Biochemist: Which surface of the target does this nanobody cover? The target is putative antitermination protein Q from Escherichia coli: MRDIQMVLERWGAWAASGNTGVDYSPIAAGFKGLLPSTAKPRPACSDDDGLIIENCLTRLKKKKPDEYSLLVAHYLLRISKRQIARTRKKSEKAIRIEMQIAEGFIDGCLSMLGVRLEMDDWLPKKVKND

The starting nanobody, numbered sequentially, is: QVQLVESGGGLVQAGGSLRLSCAASGRTSNIKNMGWFRQAPGKEREFVAVVEVRTGGTDYAHSVKGRFTISRDNAKNTVYLQMNSLKPEDTAVYYCAVRVLESSGYYTSYWGQGTQVTVSS

In silico complex, binder last:
Amino acid sequence: MRDIQMVLERWGAWAASGNTGVDYSPIAAGFKGLLPSTAKPRPACSDDDGLIIENCLTRLKKKKPDEYSLLVAHYLLRISKRQIARTRKKSEKAIRIEMQIAEGFIDGCLSMLGVRLEMDDWLPKKVKND
Amino acid sequence: QVQLVESGGGLVQAGGSLRLSCAASGRTSNIKNMGWFRQAPGKEREFVAVVEVRTGGTDYAHSVKGRFTISRDNAKNTVYLQMNSLKPEDTAVYYCAVRVLESSGYYTSYWGQGTQVTVSS
Repeated sequence: MRDIQMVLERWGAWAASGNTGVDYSPIAAGFKGLLPSTAKPRPACSDDDGLIIENCLTRLKKKKPDEYSLLVAHYLLRISKRQIARTRKKSEKAIRIEMQIAEGFIDGCLSMLGVRLEMDDWLPKKVKND
Repeated sequence: QVQLVESGGGLVQAGGSLRLSCAASGRTSNIKNMGWFRQAPGKEREFVAVVEVRTGGTDYAHSVKGRFTISRDNAKNTVYLQMNSLKPEDTAVYYCAVRVLESSGYYTSYWGQGTQVTVSS
């Protein structure tokens, strides 16, 4: 069982290093003054995994641009869900639900592609009660 | 080619501590991550901890977070796992592993032979 949150954490670290060719500055401008300056480093994914995840994110951007922006804000720019809620003038609960929808979209894309990510063996596993 | 040698395993009582070491040798210049995995009898090998060489970024399995700390010594190509508050459930063979970016552009994982950790109740 893949932990999509950890996948997106690894993507965010990779994307923040400038490897993507995507300009995130329009989204970053919406959170100017809120960007953390002392966030601890996280392991990045490989270039191959990063490109796969970017392809899925491009699909999300076309269908649900607001949800795409949430993933970039939280996982790449490292802005808390609480701060996103404040900026968007929404409840934290609403942002958590929208984030889960966005995460589910990416997880669904990866599942449809049938892709095993190079990172998969190197991720914490999500624990679930069944 | 990377060779990995683990050490520091042994028998310890629950609540105790151990420190594992792993020295990497050979073609070590393209090691991107160093990490620890474990395998208990009858179970699949599972991720424990990772450190990214370039940034020092770390991550941990949920079951060990707060109790285990991964660290490394750049000068010696050595990675450590400090294991505190050990539980019988931590009993396993612990493997050192590295991820290397090959000239082909693909990542390859190299594995040590493992060191036994036994936690008695």

Structural biologist: Mostly loops. The target's Trp122 lies against binder Phe37, Phe47, Val50, Ala97 and Arg99, and its Pro43 against binder Glu52 and Asp59. Target Arg10, on a helix, and Glu118 form salt bridges with binder Asp59 and Arg99, respectively. Every structure here, and every gain, loss or tie, is computed rather than measured.

Biochemist: Does predicted binding get worse or better with the binder swaps Val50Arg and Arg99Thr?

Structural biologist: Much worse, most likely, with no reliable pose. Both positions, in CDR2 and CDR3, rest against target Trp122. Crowding its ring with arginine could hurt, as could losing the salt bridge to target Glu118.

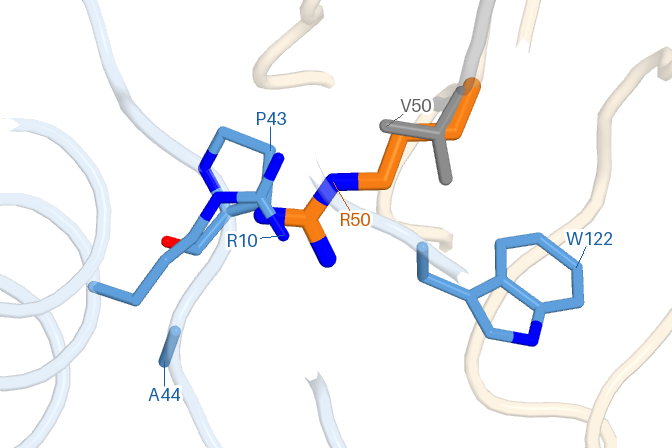
Val50Arg overlaid on the parent pose near target Trp122, with the old side chain gray, the new one orange and target residues blue. Each close-up shows one of several predicted models, with close polar atoms joined by dashes; some don't hold up in repeat predictions, and the text doesn't count them.

Biochemist: True or false: Tyr107Phe with Ser109Phe would outperform the parent sequence, our best so far.

Structural biologist: False, it is predicted to underperform badly and finds no dependable pose. In CDR3, Tyr107 leans on target Ser46 and Glu118, while Ser109 grazes target Trp122. Either the lost hydroxyls or the added bulk might be responsible.

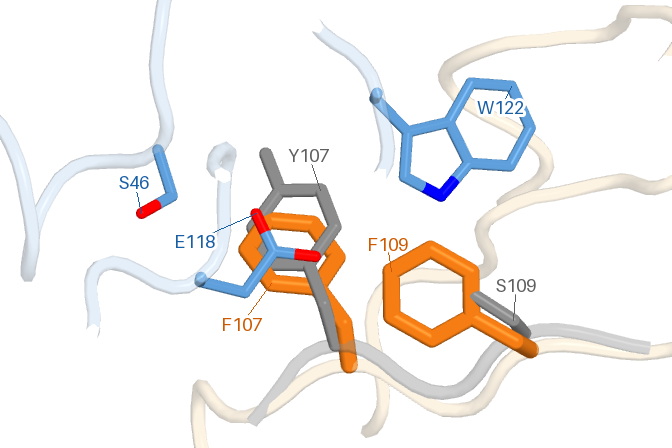
Tyr107Phe and Ser109Phe overlaid on the parent pose, with target Ser46, Glu118 and Trp122.

Biochemist: Should Asn33Glu be considered a downgrade?

Structural biologist: Yes, a large predicted downgrade, with no settled pose. Asn33 in CDR1 only brushes target Pro43 and Trp122. Perhaps another acid is unwelcome near binder Glu52 and Asp59.

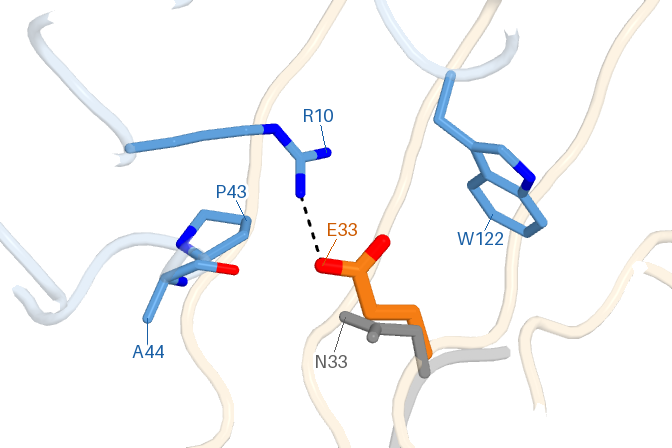
Asn33Glu with target Arg10, Pro43, Ala44 and Trp122.

Biochemist: Does Glu52Tyr make the binder stickier?

Structural biologist: No, far less sticky in the model, which cannot place it reliably. Glu52 in CDR2 lies against target Pro43 and hydrogen-bonds to the backbone of target Ala44. Tyrosine probably cannot reproduce that geometry.

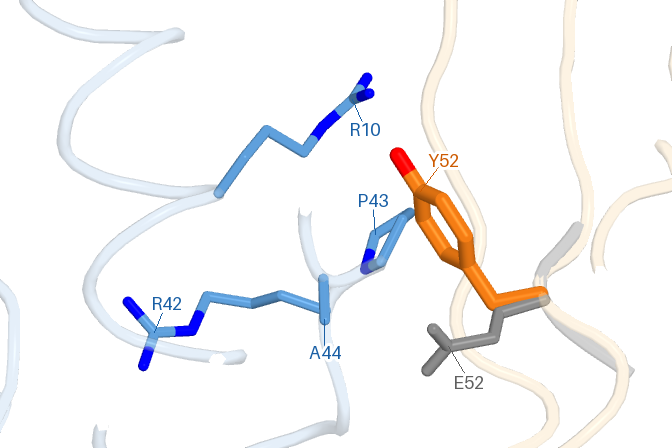
Glu52Tyr overlaid on the parent pose, near target Pro43 and Ala44.

Biochemist: Is predicted binding worse or better with Lys32Arg?

Structural biologist: Much worse, most likely, and the pose becomes uncertain. This CDR1 lysine has no lasting contact with the target and the swap keeps its charge, so the contacts offer no explanation.

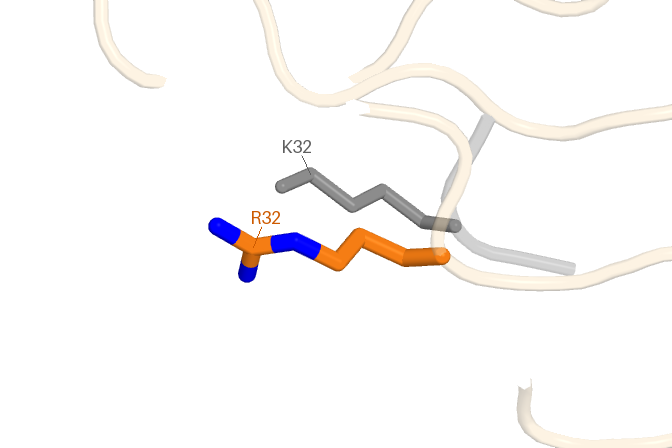
Lys32Arg, with no target residue close enough to draw.

Biochemist: True or false: Gly35Tyr with Glu52Leu would beat the parent sequence.

Structural biologist: False, it is expected to fall far behind, with no trustworthy pose. Gly35 in CDR1 skims target Trp122, where a ring may not fit. Leucine at 52 also has no side-chain group to hydrogen-bond with target Ala44.

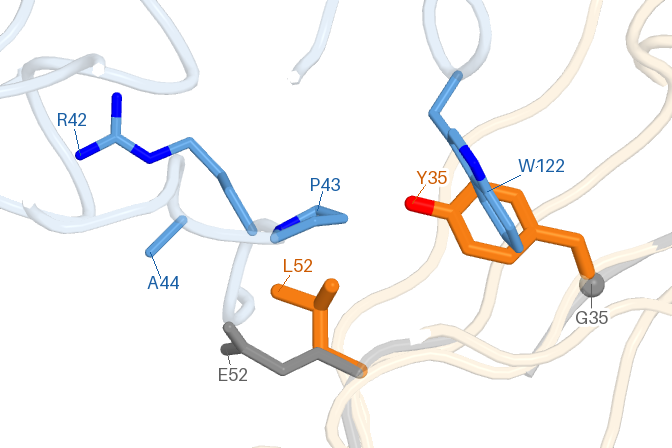
Glu52Leu and Gly35Tyr overlaid on the parent pose, near target Pro43, Ala44 and Trp122.

Biochemist: Is Arg54Tyr with Tyr107Glu a downgrade?

Structural biologist: Yes, a steep one by prediction, without a credible pose. Arg54 in CDR2 hardly reaches target Ser17. Tyr107Glu replaces a ring lying against target Glu118 with a like charge, a plausible cause, though the swaps are not separated.

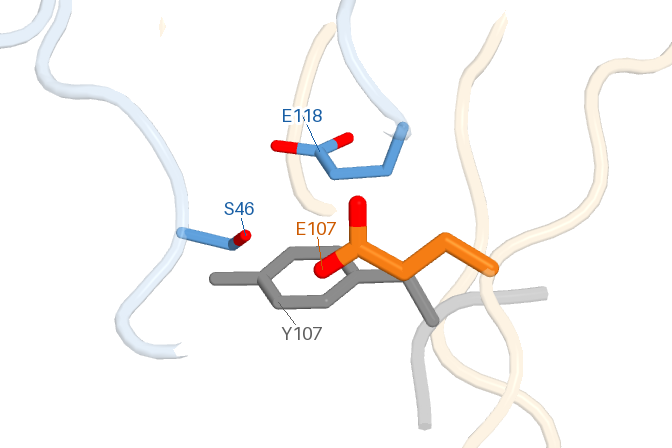
Tyr107Glu with target Ser46 and Glu118.

Biochemist: Do Thr55Gly and Ser109Asp make it stickier?

Structural biologist: No, much less sticky as modelled, and no firm pose emerges. Thr55 in CDR2 just grazes target Pro41 and Arg42, as Ser109 does target Trp122. Glycine might loosen the loop, but such light contacts explain little.

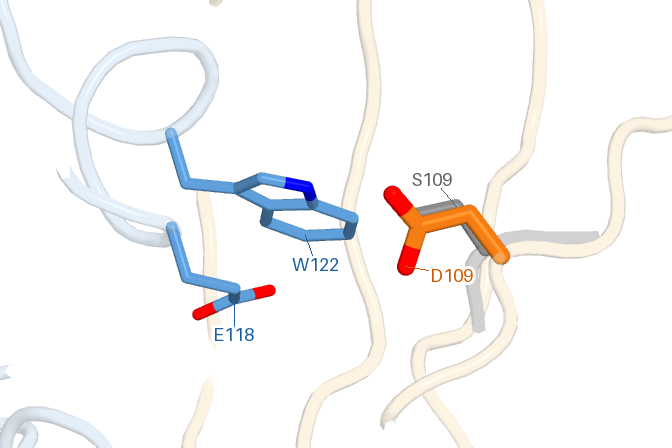
Ser109Asp overlaid on the parent pose, with target Glu118 and Trp122.

Biochemist: Does Gly57Val make predicted binding worse or better?

Structural biologist: Far worse, most likely, with no reliable placement. Gly57 in CDR2 skirts target Pro41, Arg42 and Pro43. A side chain may crowd that stretch or strain a backbone shape that glycine allows.

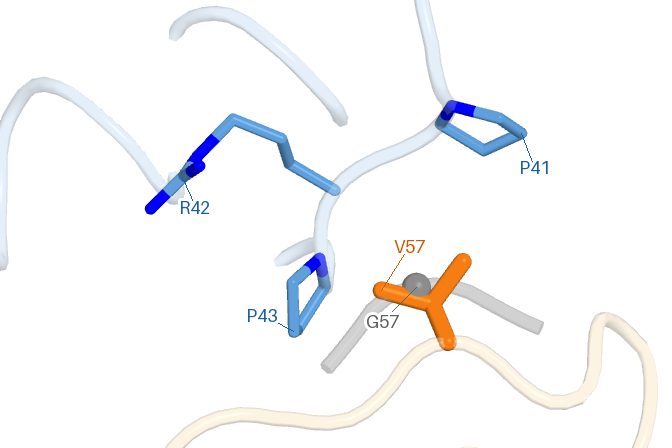
Gly57Val with target Pro41, Arg42 and Pro43.

Biochemist: True or false: Asp59Gln would outperform the parent sequence.

Structural biologist: True, it is predicted to, and it becomes the parent sequence. This CDR2 position trades its salt bridge with target Arg10 for a hydrogen bond and packing. Glutamine stays against target Pro43 and also reaches target Met6, lying against it and hydrogen-bonding to its backbone. Binder Thr58 gains a backbone-to-backbone hydrogen bond with target Pro41. A longer amide, able to both donate and accept hydrogen bonds, seems to suit this spot.

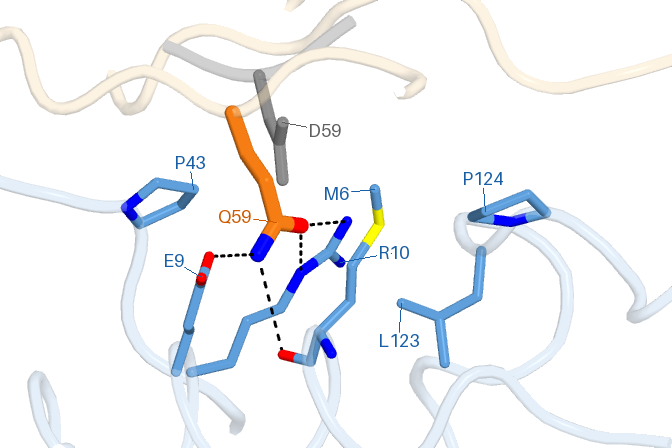
Asp59Gln with target Met6, Glu9, Arg10 and Pro43.

Biochemist: Is Gly105Ser with Tyr106Ser a downgrade from that new parent?

Structural biologist: No, a predicted upgrade, and both swaps carry forward. Neither CDR3 position holds a steady contact with the target before or after, so the contacts do not account for it. An effect on loop shape is only a guess.

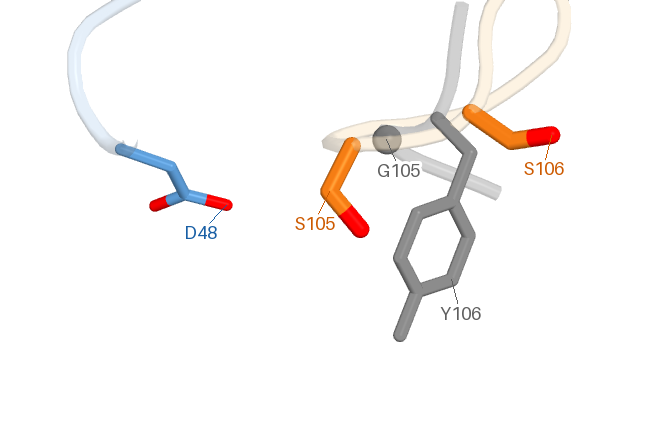
Gly105Ser and Tyr106Ser with target Asp48.

Biochemist: Do Asn33Glu and Ser109Asp together make this parent stickier?

Structural biologist: Yes, stickier in the prediction, and both are kept. Glu33 forms a salt bridge with target Arg10 and rests on target Trp122. Asp109 retains the hydrogen bond to Trp122 that Ser109 makes in this parent and adds packing, despite sitting near the like-charged target Asp121. Binder Arg99 swaps its salt bridge with target Glu118 for a hydrogen bond to that residue's backbone, and no longer sits near Arg10's positive charge. Binder Gln59 stops packing against Arg10.

Both swaps appear in earlier losing rounds, so context matters. With Asp59 gone, Arg10 may be free to pair with Glu33, but neither swap can take the credit alone.

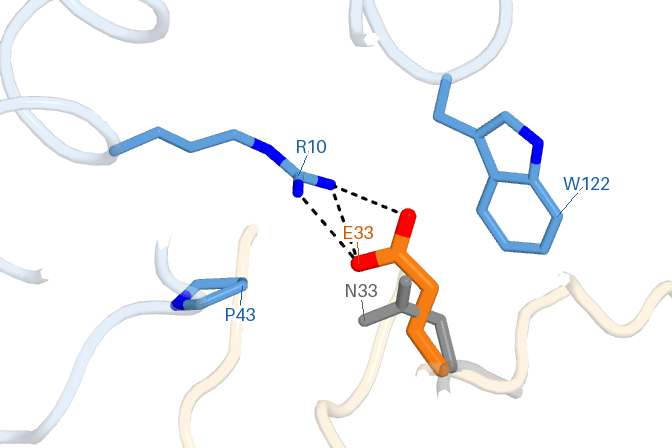
Asn33Glu with target Arg10, Pro43 and Trp122.

Biochemist: Is predicted binding worse or better with Ala97Trp?

Structural biologist: Much worse, most likely, with no dependable pose. Ala97, at the base of CDR3, already touches target Trp122. A second large ring probably takes the space that the target's ring needs.

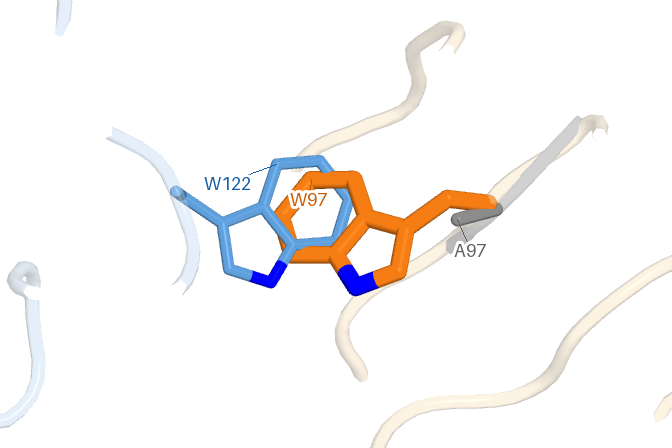
Ala97Trp overlaid on the parent pose, with target Trp122.

Biochemist: True or false: Thr55Val with Gly57Tyr would outperform the parent sequence.

Structural biologist: False, it is predicted to do far worse. Light touches become real packing, Val55 on target Pro41 and Tyr57 on target Pro43, but the pose shifts. Binder Gln59 gains contact with target Pro124, and binder Tyr107 a backbone hydrogen bond to target Glu118. Meanwhile binder Phe47 leaves target Met6, and binder Glu52 and Thr58 lose their hydrogen bonds to the target's Ala44 and Pro41 backbone. The new contacts apparently cannot repay those losses.

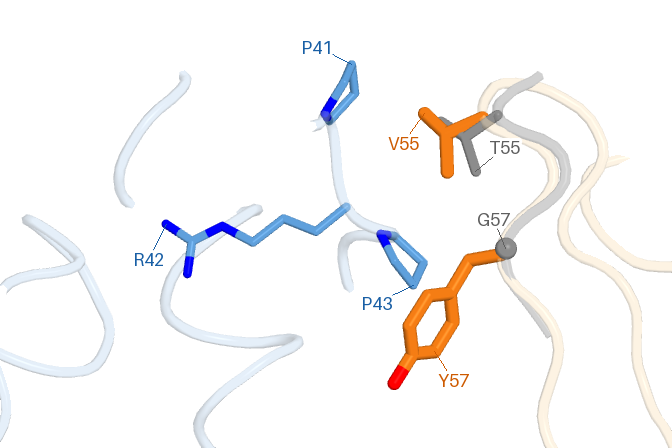
Thr55Val and Gly57Tyr, with the old binder overlaid on the new pose beside target Pro41, Arg42 and Pro43.

Biochemist: Should Gly57Asp with Gln59Asp count as a downgrade?

Structural biologist: Yes, a severe predicted downgrade, with no clear pose. In the parent, Gln59 hydrogen-bonds to target Glu9, Arg10 and the Met6 backbone. Aspartate is shorter and might be repelled by Glu9, while position 57 again loses its glycine beside target Pro43. Either could be to blame.

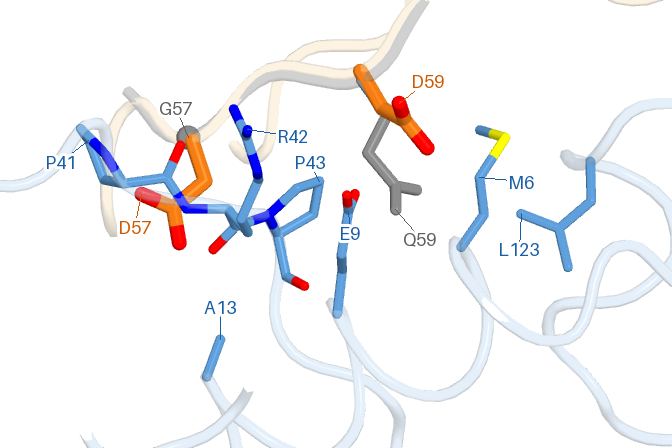
Gln59Asp and Gly57Asp overlaid on the parent pose, near target Met6, Glu9, Pro41, Arg42 and Pro43.

Biochemist: Does Glu33Val make the binder stickier?

Structural biologist: No, far less sticky by prediction, and it lacks a convincing pose. Valine might still touch target Trp122 but cannot form the salt bridge with target Arg10. That suggests the glutamate matters in this background, where position 59 is neutral.

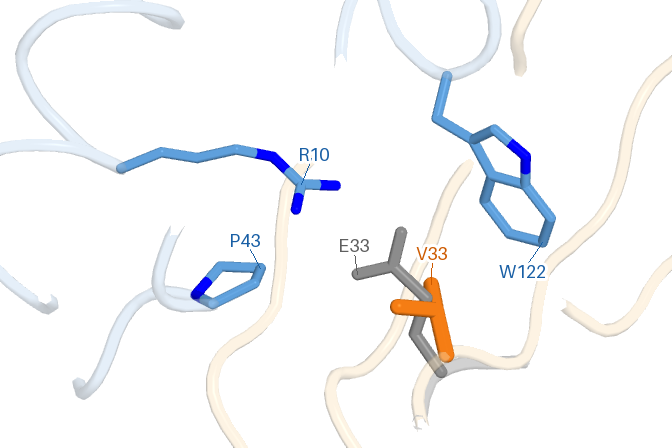
Glu33Val overlaid on the parent pose, with target Arg10, Pro43 and Trp122.

Biochemist: Which design comes out best overall?

Structural biologist: The one carrying Asn33Glu, Asp59Gln, Gly105Ser, Tyr106Ser and Ser109Asp. It is predicted to bind far better than the start, with a confidently modelled interface. Its sequence is: QVQLVESGGGLVQAGGSLRLSCAASGRTSNIKEMGWFRQAPGKEREFVAVVEVRTGGTQYAHSVKGRFTISRDNAKNTVYLQMNSLKPEDTAVYYCAVRVLESSSSYTDYWGQGTQVTVSS

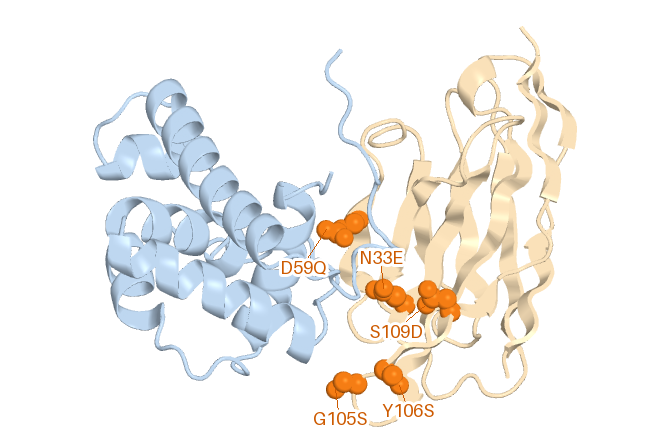
The whole final complex, with the target pale blue, the binder pale orange and side chains that differ from the start as orange spheres.

Biochemist: So what does this target want from a binder?

Structural biologist: The predictions favor a snug cradle for target Trp122: aromatic binder Phe37 and Phe47, small Val50 and Ala97, the long Arg99, and a hydrogen bond from position 109. They favor Tyr107 against target Ser46 and Glu118. Around target Arg10, they prefer binder Glu33 for the salt bridge, provided it comes in a background like this one, with neutral Gln59 reaching target Met6 and Glu9. Along the target's Pro41 to Ala44 loop, they favor hydrogen bonds to its backbone from binder Glu52 and Thr58, with glycine kept at 57. Serines at binder 105 and 106 are favored as a pair, for unclear reasons.

The predictions argue against extra bulk around target Trp122, acids at both binder 33 and 59, and added packing that costs the hydrogen bonds to the target's backbone.